Side-chain edits to a minibinder against a Dyella DUF6968 domain-containing protein

The binder covers a largely helical surface of the target, a DUF6968 domain-containing protein from Dyella, together with adjoining loops and the C-terminal end of the sequence shown. Leucine, isoleucine and valine side chains lie there among lysines and other polar residues. The binder has 74 residues arranged in three helices. All structures and outcomes here are computational predictions, and none comes from an assay.

Target sequence: MIPMNPDQIDVVIARRTFQVKGGREAELIIGAPQPFTDGDYFRPFQVTGLGDARVYYAGGVDAYQALILALKKITIHLLTLPEVVNGEVQWLDGSEPNLGLLASP

Starting binder sequence: MSKKKEKKIEKLAEKALEAIIKKLDKQFGKPSDKGEIETYADVVEIAKDRIKELRKMPGAEKLLKKLIKIFKNL

Computed backbone of the complex, before any changes:
Amino acid sequence: MIPMNPDQIDVVIARRTFQVKGGREAELIIGAPQPFTDGDYFRPFQVTGLGDARVYYAGGVDAYQALILALKKITIHLLTLPEVVNGEVQWLDGSEPNLGLLASP
Amino acid sequence: MSKKKEKKIEKLAEKALEAIIKKLDKQFGKPSDKGEIETYADVVEIAKDRIKELRKMPGAEKLLKKLIKIFKNL
Repeated sequence: MIPMNPDQIDVVIARRTFQVKGGREAELIIGAPQPFTDGDYFRPFQVTGLGDARVYYAGGVDAYQALILALKKITIHLLTLPEVVNGEVQWLDGSEPNLGLLASP
Repeated sequence: MSKKKEKKIEKLAEKALEAIIKKLDKQFGKPSDKGEIETYADVVEIAKDRIKELRKMPGAEKLLKKLIKIFKNL
């Protein structure tokens, strides 16, 4: 089932806060998996404080795959944001590369 | 903007997409099920849309070079 409010995630299972230049904050929010009508799952995620704040998702054949694919999609989504590309966004003290996001081995 | 500068930005945009796709191929391997295929396609479209956005911004050349570096180091 698709969430009733496409601008908001109702059940949150994980968060990460980023520091944005100018004393602002952004937040990655990952929601609980939701089943599609055909038995597949989707996992919503949202980034607030940067970009358009829309809810995005990744689908999978089960909740585990939807999580893994969402994490991969999140990495590309965040690392292509103009503020991130321009070096304006940090996680923690900025010592972690790529905002500590899931990266290929 | 001169046509020469626009050509350079176009080449950088192509290189940025190539760098992103190279990393996607490593992350996904050969997408083989519906979820992997759909997610791969979605991410390619996100990358294309984001590159279009960066090309329209002041300092597009510098931003595209930074994007290439991010994904080469990822």

Each variant is compared with the baseline, the best design so far, which is initially the starting binder. Edits always refer to binder residues.

The first variant, E61V, replaces a helix 3 glutamate that has no stable contact with the target. Predicted binding is essentially unchanged. The valine makes no contact either, which probably explains why removing the charge matters so little.

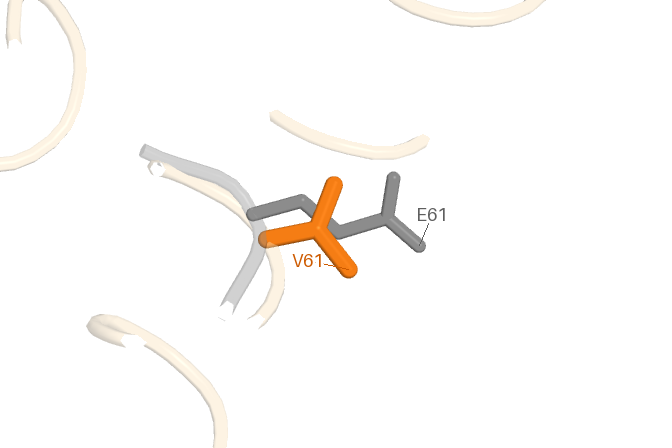
The E61V site, with no target residue close enough to draw; close-ups show old side chains in gray, new ones in orange and target residues in blue. In every panel, a dashed line is a polar contact in that particular model; the discussion ignores those that don't recur across predictions.

K26R alters a helix 1 lysine that also lacks a lasting target contact. The prediction stays level. Arginine keeps the positive charge and finds no steady partner.

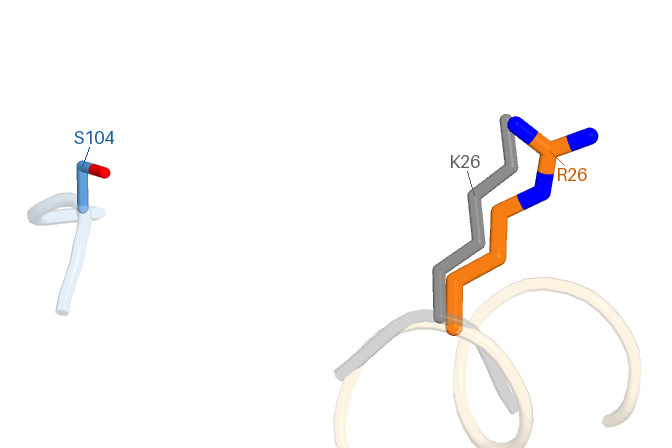
K26R with target Ser104.

L54I/I70M/L74I changes three hydrophobic residues. Leu54 in helix 2 rests on target Pro82, Ile70 in helix 3 on target Leu79 and Val85, and the terminal Leu74 on target Thr75, Leu79, Asn98 and Ala103. The result is a predicted loss. Ile54 only grazes target Thr80 and Pro82, Met70 keeps the old partners and adds Val84, and Ile74 shifts to Leu102. Side-chain shape may matter here as well as hydrophobicity, although no single edit can be blamed.

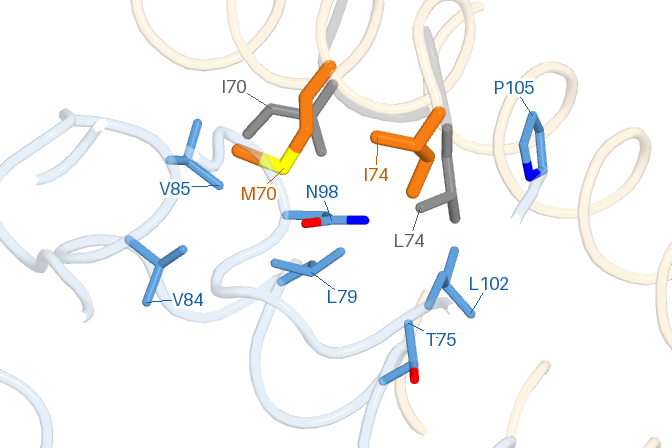
L74I and I70M with target Thr75, Leu79, Val84, Val85, Asn98, Leu102 and Pro105.

In R50W/M57R/L63H, the first edit replaces a helix 2 arginine that hydrogen bonds to target Thr80 and the His77 backbone while lying against Thr80 and Leu81. The binder's Met57, in a loop, touches target Pro82, and its Leu63, in helix 3, touches target Asn86. A large predicted loss follows. The binder can no longer be placed with confidence, so the new contacts are unknown. A bulky indole may fit poorly where arginine sat, and two hydrophobic residues become polar at the same time.

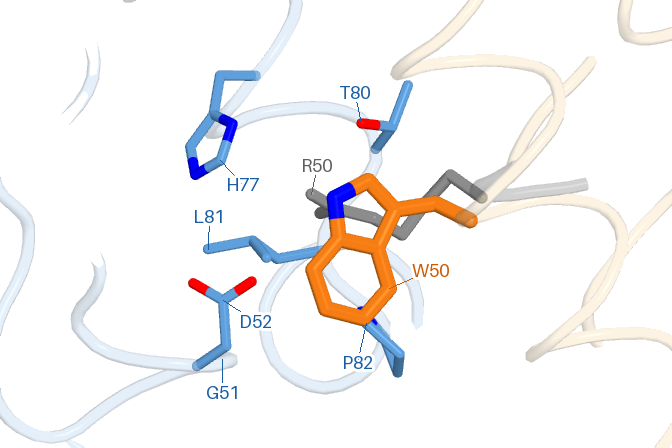
R50W with target Gly51, Asp52, His77, Thr80, Leu81 and Pro82.

K34H/I46V/R50H edits the same arginine along with two other helix 2 residues: Lys34, which forms a salt bridge with target Asp38, and Ile46, which lies against target Lys73. There is no appreciable predicted change. His34 gives up the salt bridge and merely brushes target Asp40, while Val46 moves to target His77. His50 retains the Thr80 hydrogen bond and packs against target His77, Thr80, Leu81 and Pro82. Histidine thus appears able to supply much of arginine's mix of polar and packing contact.

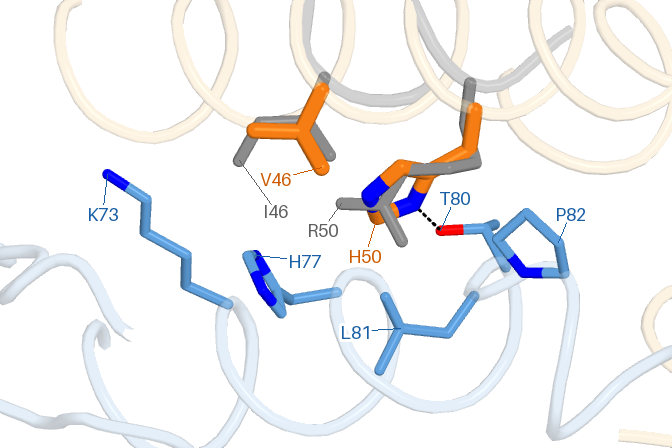
R50H and I46V with target Lys73, His77, Thr80, Leu81 and Pro82.

L24M/D33L/L74I involves Leu24 in helix 1, which sits on target Ile76, Asp33 in a loop, which hydrogen bonds to target Gln65, and the terminal leucine again. This variant is on a par with the baseline. Met24 and Leu33 hardly reach the old partners, whereas Ile74 holds target Leu79, Asn98 and Ala103. The Asp33 hydrogen bond seems dispensable, and L74I alone becomes a less likely cause of the earlier loss.

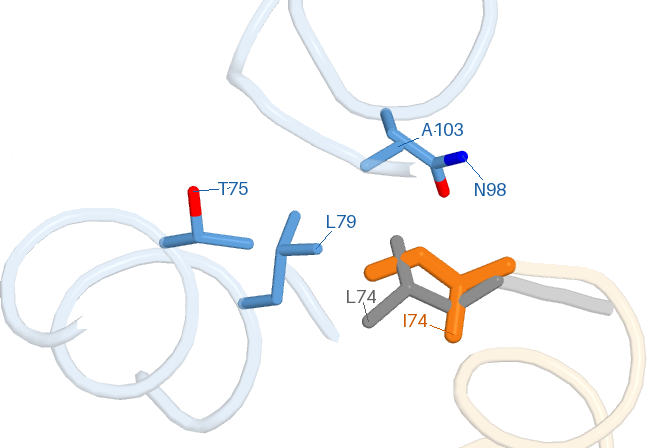
L74I with target Thr75, Leu79, Asn98 and Ala103.

R50K/K66R/I70N combines edits at Arg50, with its hydrogen bonds to target His77 and Thr80, and Ile70, on target Leu79 and Val85, with one at Lys66 in helix 3, which touches target Val85 and hydrogen bonds to Asn86. The predicted loss is large. Lys50 keeps only packing on Thr80, and Asn70 scarcely meets Val85, while Arg66 hydrogen bonds to Asn86 and its backbone. The likely costs are the missing hydrogen bonds at position 50 and a polar amide facing hydrophobic side chains at position 70, but the two cannot be separated.

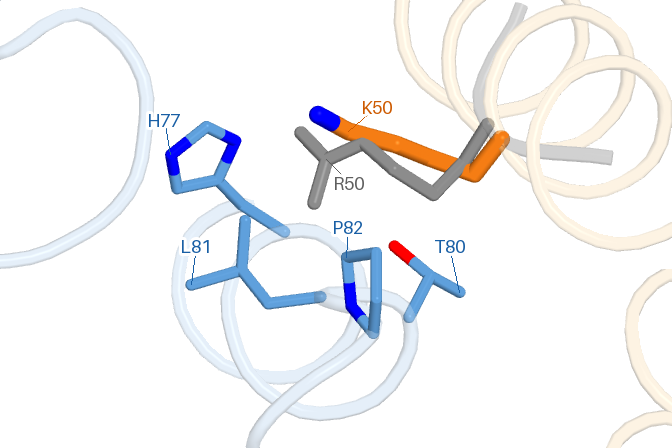
R50K with target His77, Thr80, Leu81 and Pro82.

K66E reverses the charge of the lysine that contacts target Val85 and Asn86. The outcome is neutral. Glu66 loses the hydrogen bond and makes only marginal contact with Val85, suggesting that the lysine contributes little to predicted binding.

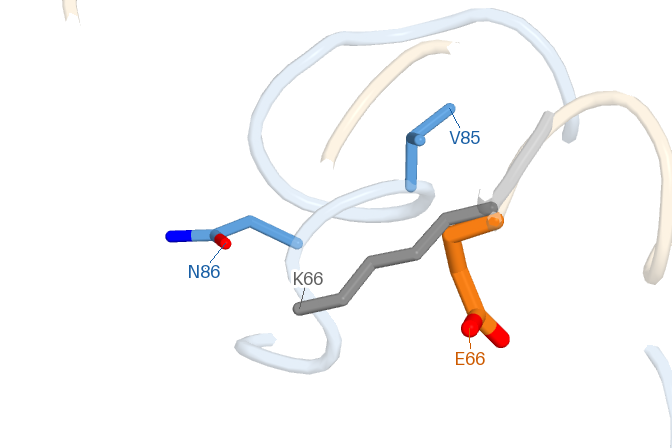
K66E with target Val85 and Asn86.

D42Y replaces the helix 2 aspartate that forms a salt bridge with target Lys73. It produces a predicted loss. The tyrosine packs against target Tyr56 and Lys73, but the salt bridge is gone and binder Ile46 no longer touches Lys73. Aromatic packing apparently does not compensate for the lost charge pairing.

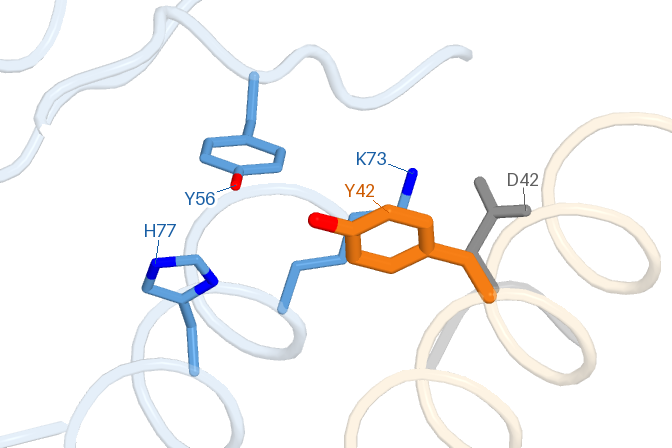
D42Y with target Tyr56, Lys73 and His77.

V43S changes the next residue in helix 2, a valine wedged against target Lys73 and Ile76. This brings a predicted gain, and the variant becomes the baseline. Ser43 touches only Ile76, while binder Thr39 and Asp42 now pack against Lys73. The smaller side chain may give the lysine room to settle beside its salt-bridge partner. The Thr39 contact is not a sufficient explanation, since it also appears in earlier variants that bring no gain.

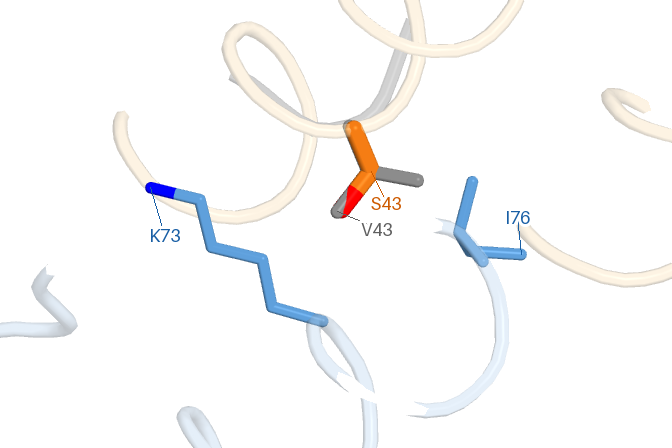
V43S with target Lys73 and Ile76.

Q27M/E36M/F71M puts methionine into each helix. In the new baseline, Gln27 touches target Lys72 and Ser104 and forms a backbone hydrogen bond to Lys72. Glu36 lies on target Leu69, and Phe71 on target Ile76, Leu79 and Thr80. The prediction hardly moves. Met27 keeps the Lys72 interactions, Met36 stays on Leu69, and Met71 retains only Leu79. Flexible hydrophobic side chains seem to be adequate substitutes here.

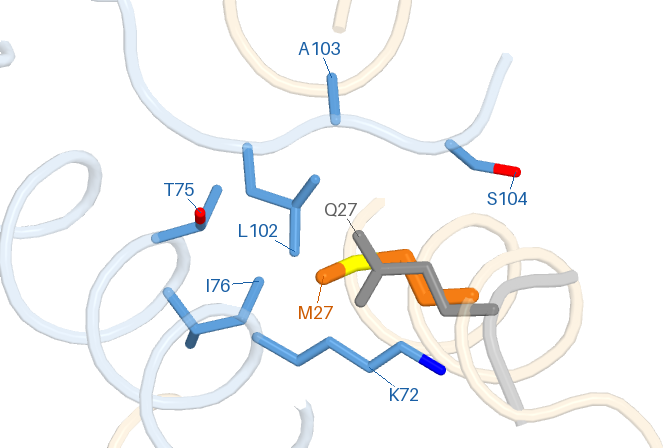
Q27M with target Lys72, Thr75, Ile76, Leu102, Ala103 and Ser104.

Q27A on its own trims the glutamine that lies against target Lys72 and Ser104. Neither a gain nor a loss is predicted. The side-chain packing disappears, but the hydrogen bond to Lys72 survives, as expected for a bond made by the binder's backbone.

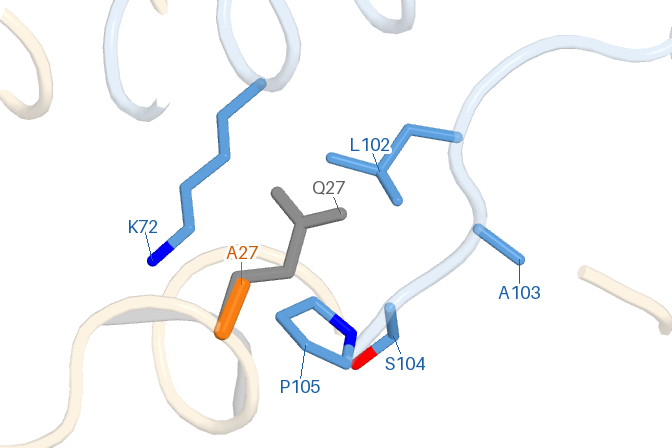
Q27A with target Lys72, Leu102, Ala103, Ser104 and Pro105.

K23Y/D33T/I37K alters Lys23 in helix 1 and Ile37 in helix 2, neither in steady contact with the target, and Asp33, which hydrogen bonds to target Gln65. A predicted gain results, and all three edits join V43S in the baseline. Tyr23 packs against target Thr75 and Ile76 and hydrogen bonds to the Leu102 backbone. Thr33 touches target Val61, while Lys37 remains out of contact. Elsewhere, binder Glu36 takes over the bond to Gln65, and binder Leu74 forms a backbone-to-backbone hydrogen bond with target Ser104. Tyrosine, with a ring for packing and a hydroxyl for bonding, is a plausible source of the gain, though its effect is not isolated.

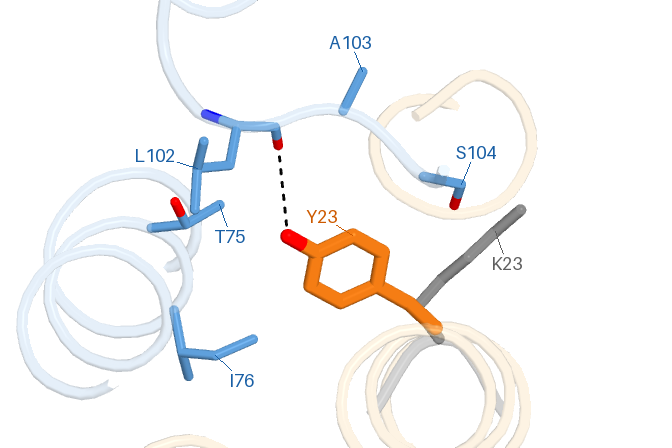
K23Y with target Thr75, Ile76, Leu102, Ala103 and Ser104.

K52E/K66R/K69N replaces three lysines, of which only Lys66 engages the target, at Val85 and Asn86. Predicted binding holds steady. Arg66 keeps just the Val85 contact, and Glu52 and Asn69 have no stable partners, so these changes of charge probably fall outside the important part of the interface.

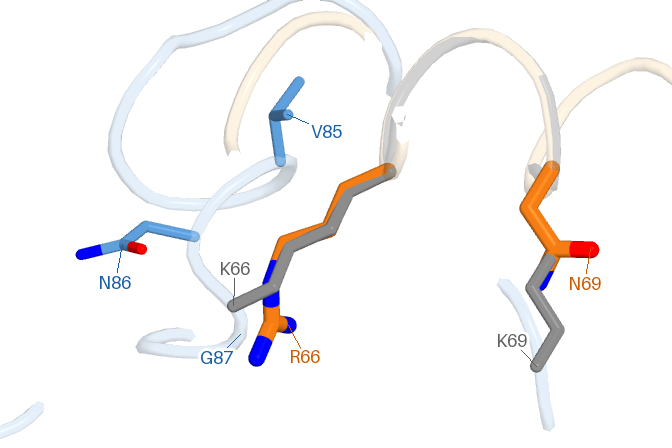
K66R and K69N with target Val85, Asn86 and Gly87.

K66R alone tests the same lysine beside target Val85 and Asn86. Again the prediction matches the baseline. Arginine touches both residues without the hydrogen bond. This tolerance suggests that the large loss with R50K/K66R/I70N arises from the other two edits.

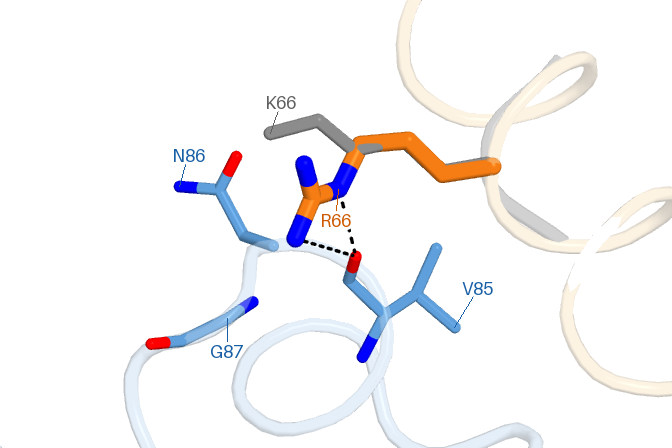
K66R with target Val85, Asn86 and Gly87.

Q27A/K52E/K66R combines edits at the non-contacting Lys52, at Lys66 beside target Val85 and Asn86, and at Gln27, which now hydrogen bonds to the backbone of target Ala103 as well as engaging Lys72. No meaningful change is predicted. Ala27 keeps only its backbone bond to Lys72, Glu52 stays clear, and Arg66 touches Val85 and Asn86 and bonds to the Asn86 backbone. The bond between binder Leu74 and target Ser104 also lapses, so these outlying hydrogen bonds appear to count for little.

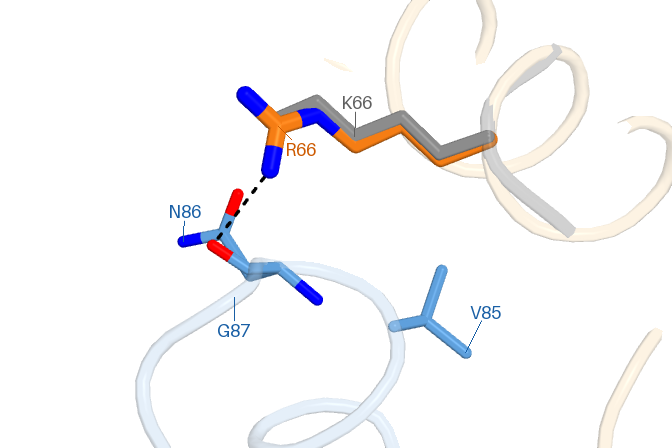
K66R, as part of Q27A/K52E/K66R, with target Val85, Asn86 and Gly87.

L24A/E36D/F71W changes Leu24, on target Ile76; Glu36, which bonds to target Gln65 and lies on Leu69; and Phe71, on target Ile76, Leu79 and Thr80. The variant shows a predicted loss. The shorter Ala24 and Asp36 almost lose touch with their partners. Trp71 keeps the phenylalanine's contacts and adds target Thr75 and a bond to the Leu79 backbone, but binder Asp42 and Ile46 lose packing on target Lys73 and Ile76, respectively. Shortened side chains, a larger ring that displaces its neighbors, or both could be responsible.

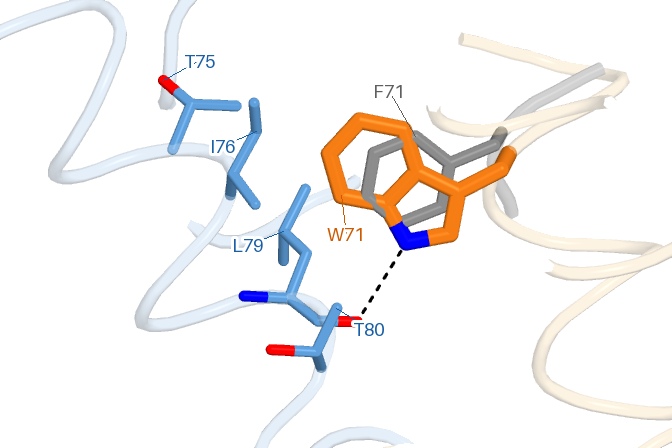
F71W with target Thr75, Ile76, Leu79 and Thr80.

S32G/T33D/E36Y edits the loop residues Ser32, which has no steady contact, and Thr33, which touches target Val61, along with Glu36 at target Gln65 and Leu69. Here the calculation gives a predicted loss. Gly32 makes no contact, Asp33 exchanges Val61 for a hydrogen bond to Gln65, and Tyr36 packs on Gln65 and Leu69 without bonding. Binder Phe28 also loses its contact with Leu69. Tyrosine may crowd that site, glycine may loosen the loop, and reverting position 33 may undo part of the earlier gain.

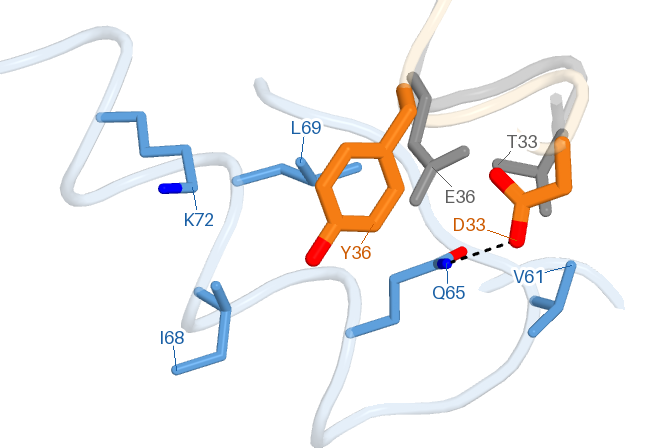
E36Y and T33D with target Val61, Gln65, Ile68, Leu69 and Lys72.

E14D/Q27A/S32T pairs conservative edits at Glu14 in helix 1 and Ser32, both without stable target contacts, with shortening of Gln27 at target Lys72 and Ala103. The predicted effect is negligible. Asp14 and Thr32 remain out of contact, and Ala27 keeps its backbone bond. Binder Tyr23 switches its hydrogen bond from the backbone of target Leu102 to that of Ala103, suggesting that either partner serves.

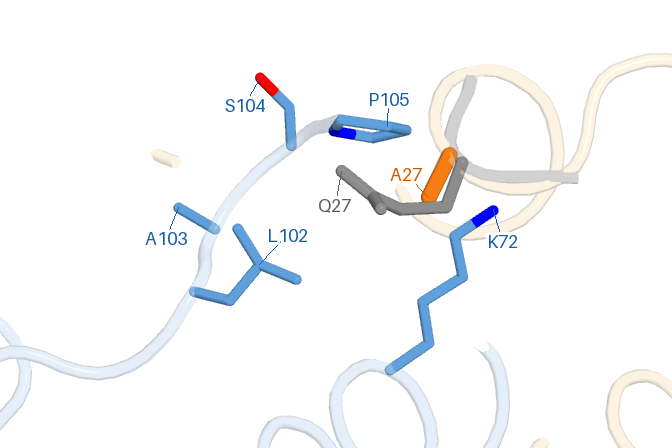
Q27A with target Lys72, Leu102, Ala103, Ser104 and Pro105.

The best design overall is K23Y/D33T/I37K/V43S, which has a confidently modelled interface and a predicted gain over the starting binder.

Final binder sequence: MSKKKEKKIEKLAEKALEAIIKYLDKQFGKPSTKGEKETYADSVEIAKDRIKELRKMPGAEKLLKKLIKIFKNL

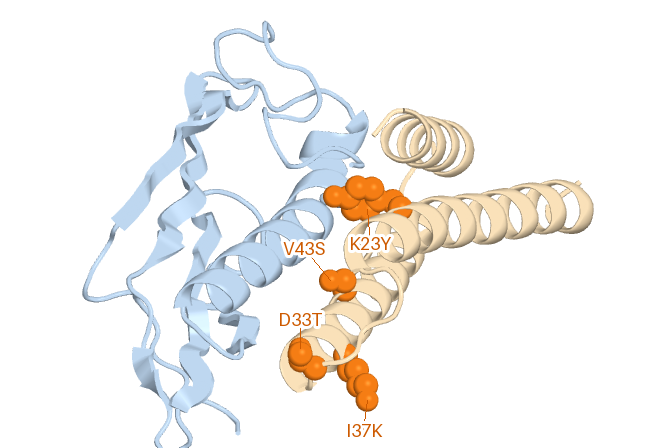
The final complex, with the target in pale blue, the binder in pale orange and side chains that differ from the start as orange spheres.

The predictions favor a binder that covers target Leu69, Ile76, Leu79, Pro82 and Val85 with well-fitting hydrophobic side chains, supplied here by Leu24, Phe28, Ile46, Leu54, Leu67, Ile70 and Phe71. Phe28 and Leu67 are never edited, so their importance is inferred from contacts alone. Opposite target Lys73, the preference is for aspartate at binder position 42 and a small serine at 43, the only gain traced to a single edit. Position 50 appears to need a side chain that both packs and hydrogen bonds near target His77 and Thr80, as arginine and histidine do. Tyr23 against target Thr75 and Ile76 and Thr33 against target Val61 are favored as a set with Lys37, and glutamate or methionine suits position 36 over target Leu69.

Binder positions 27 and 66 tolerate varied side chains, and the edits at 14, 26, 52, 61 and 69 make little predicted difference. The clearest edit to avoid is tyrosine in place of Asp42. With less certainty, because the edits come in groups, the predictions also disfavor lysine or tryptophan at 50, asparagine at 70, alanine at 24, aspartate or tyrosine at 36, tryptophan at 71, and the pairings of L54I with I70M and M57R with L63H.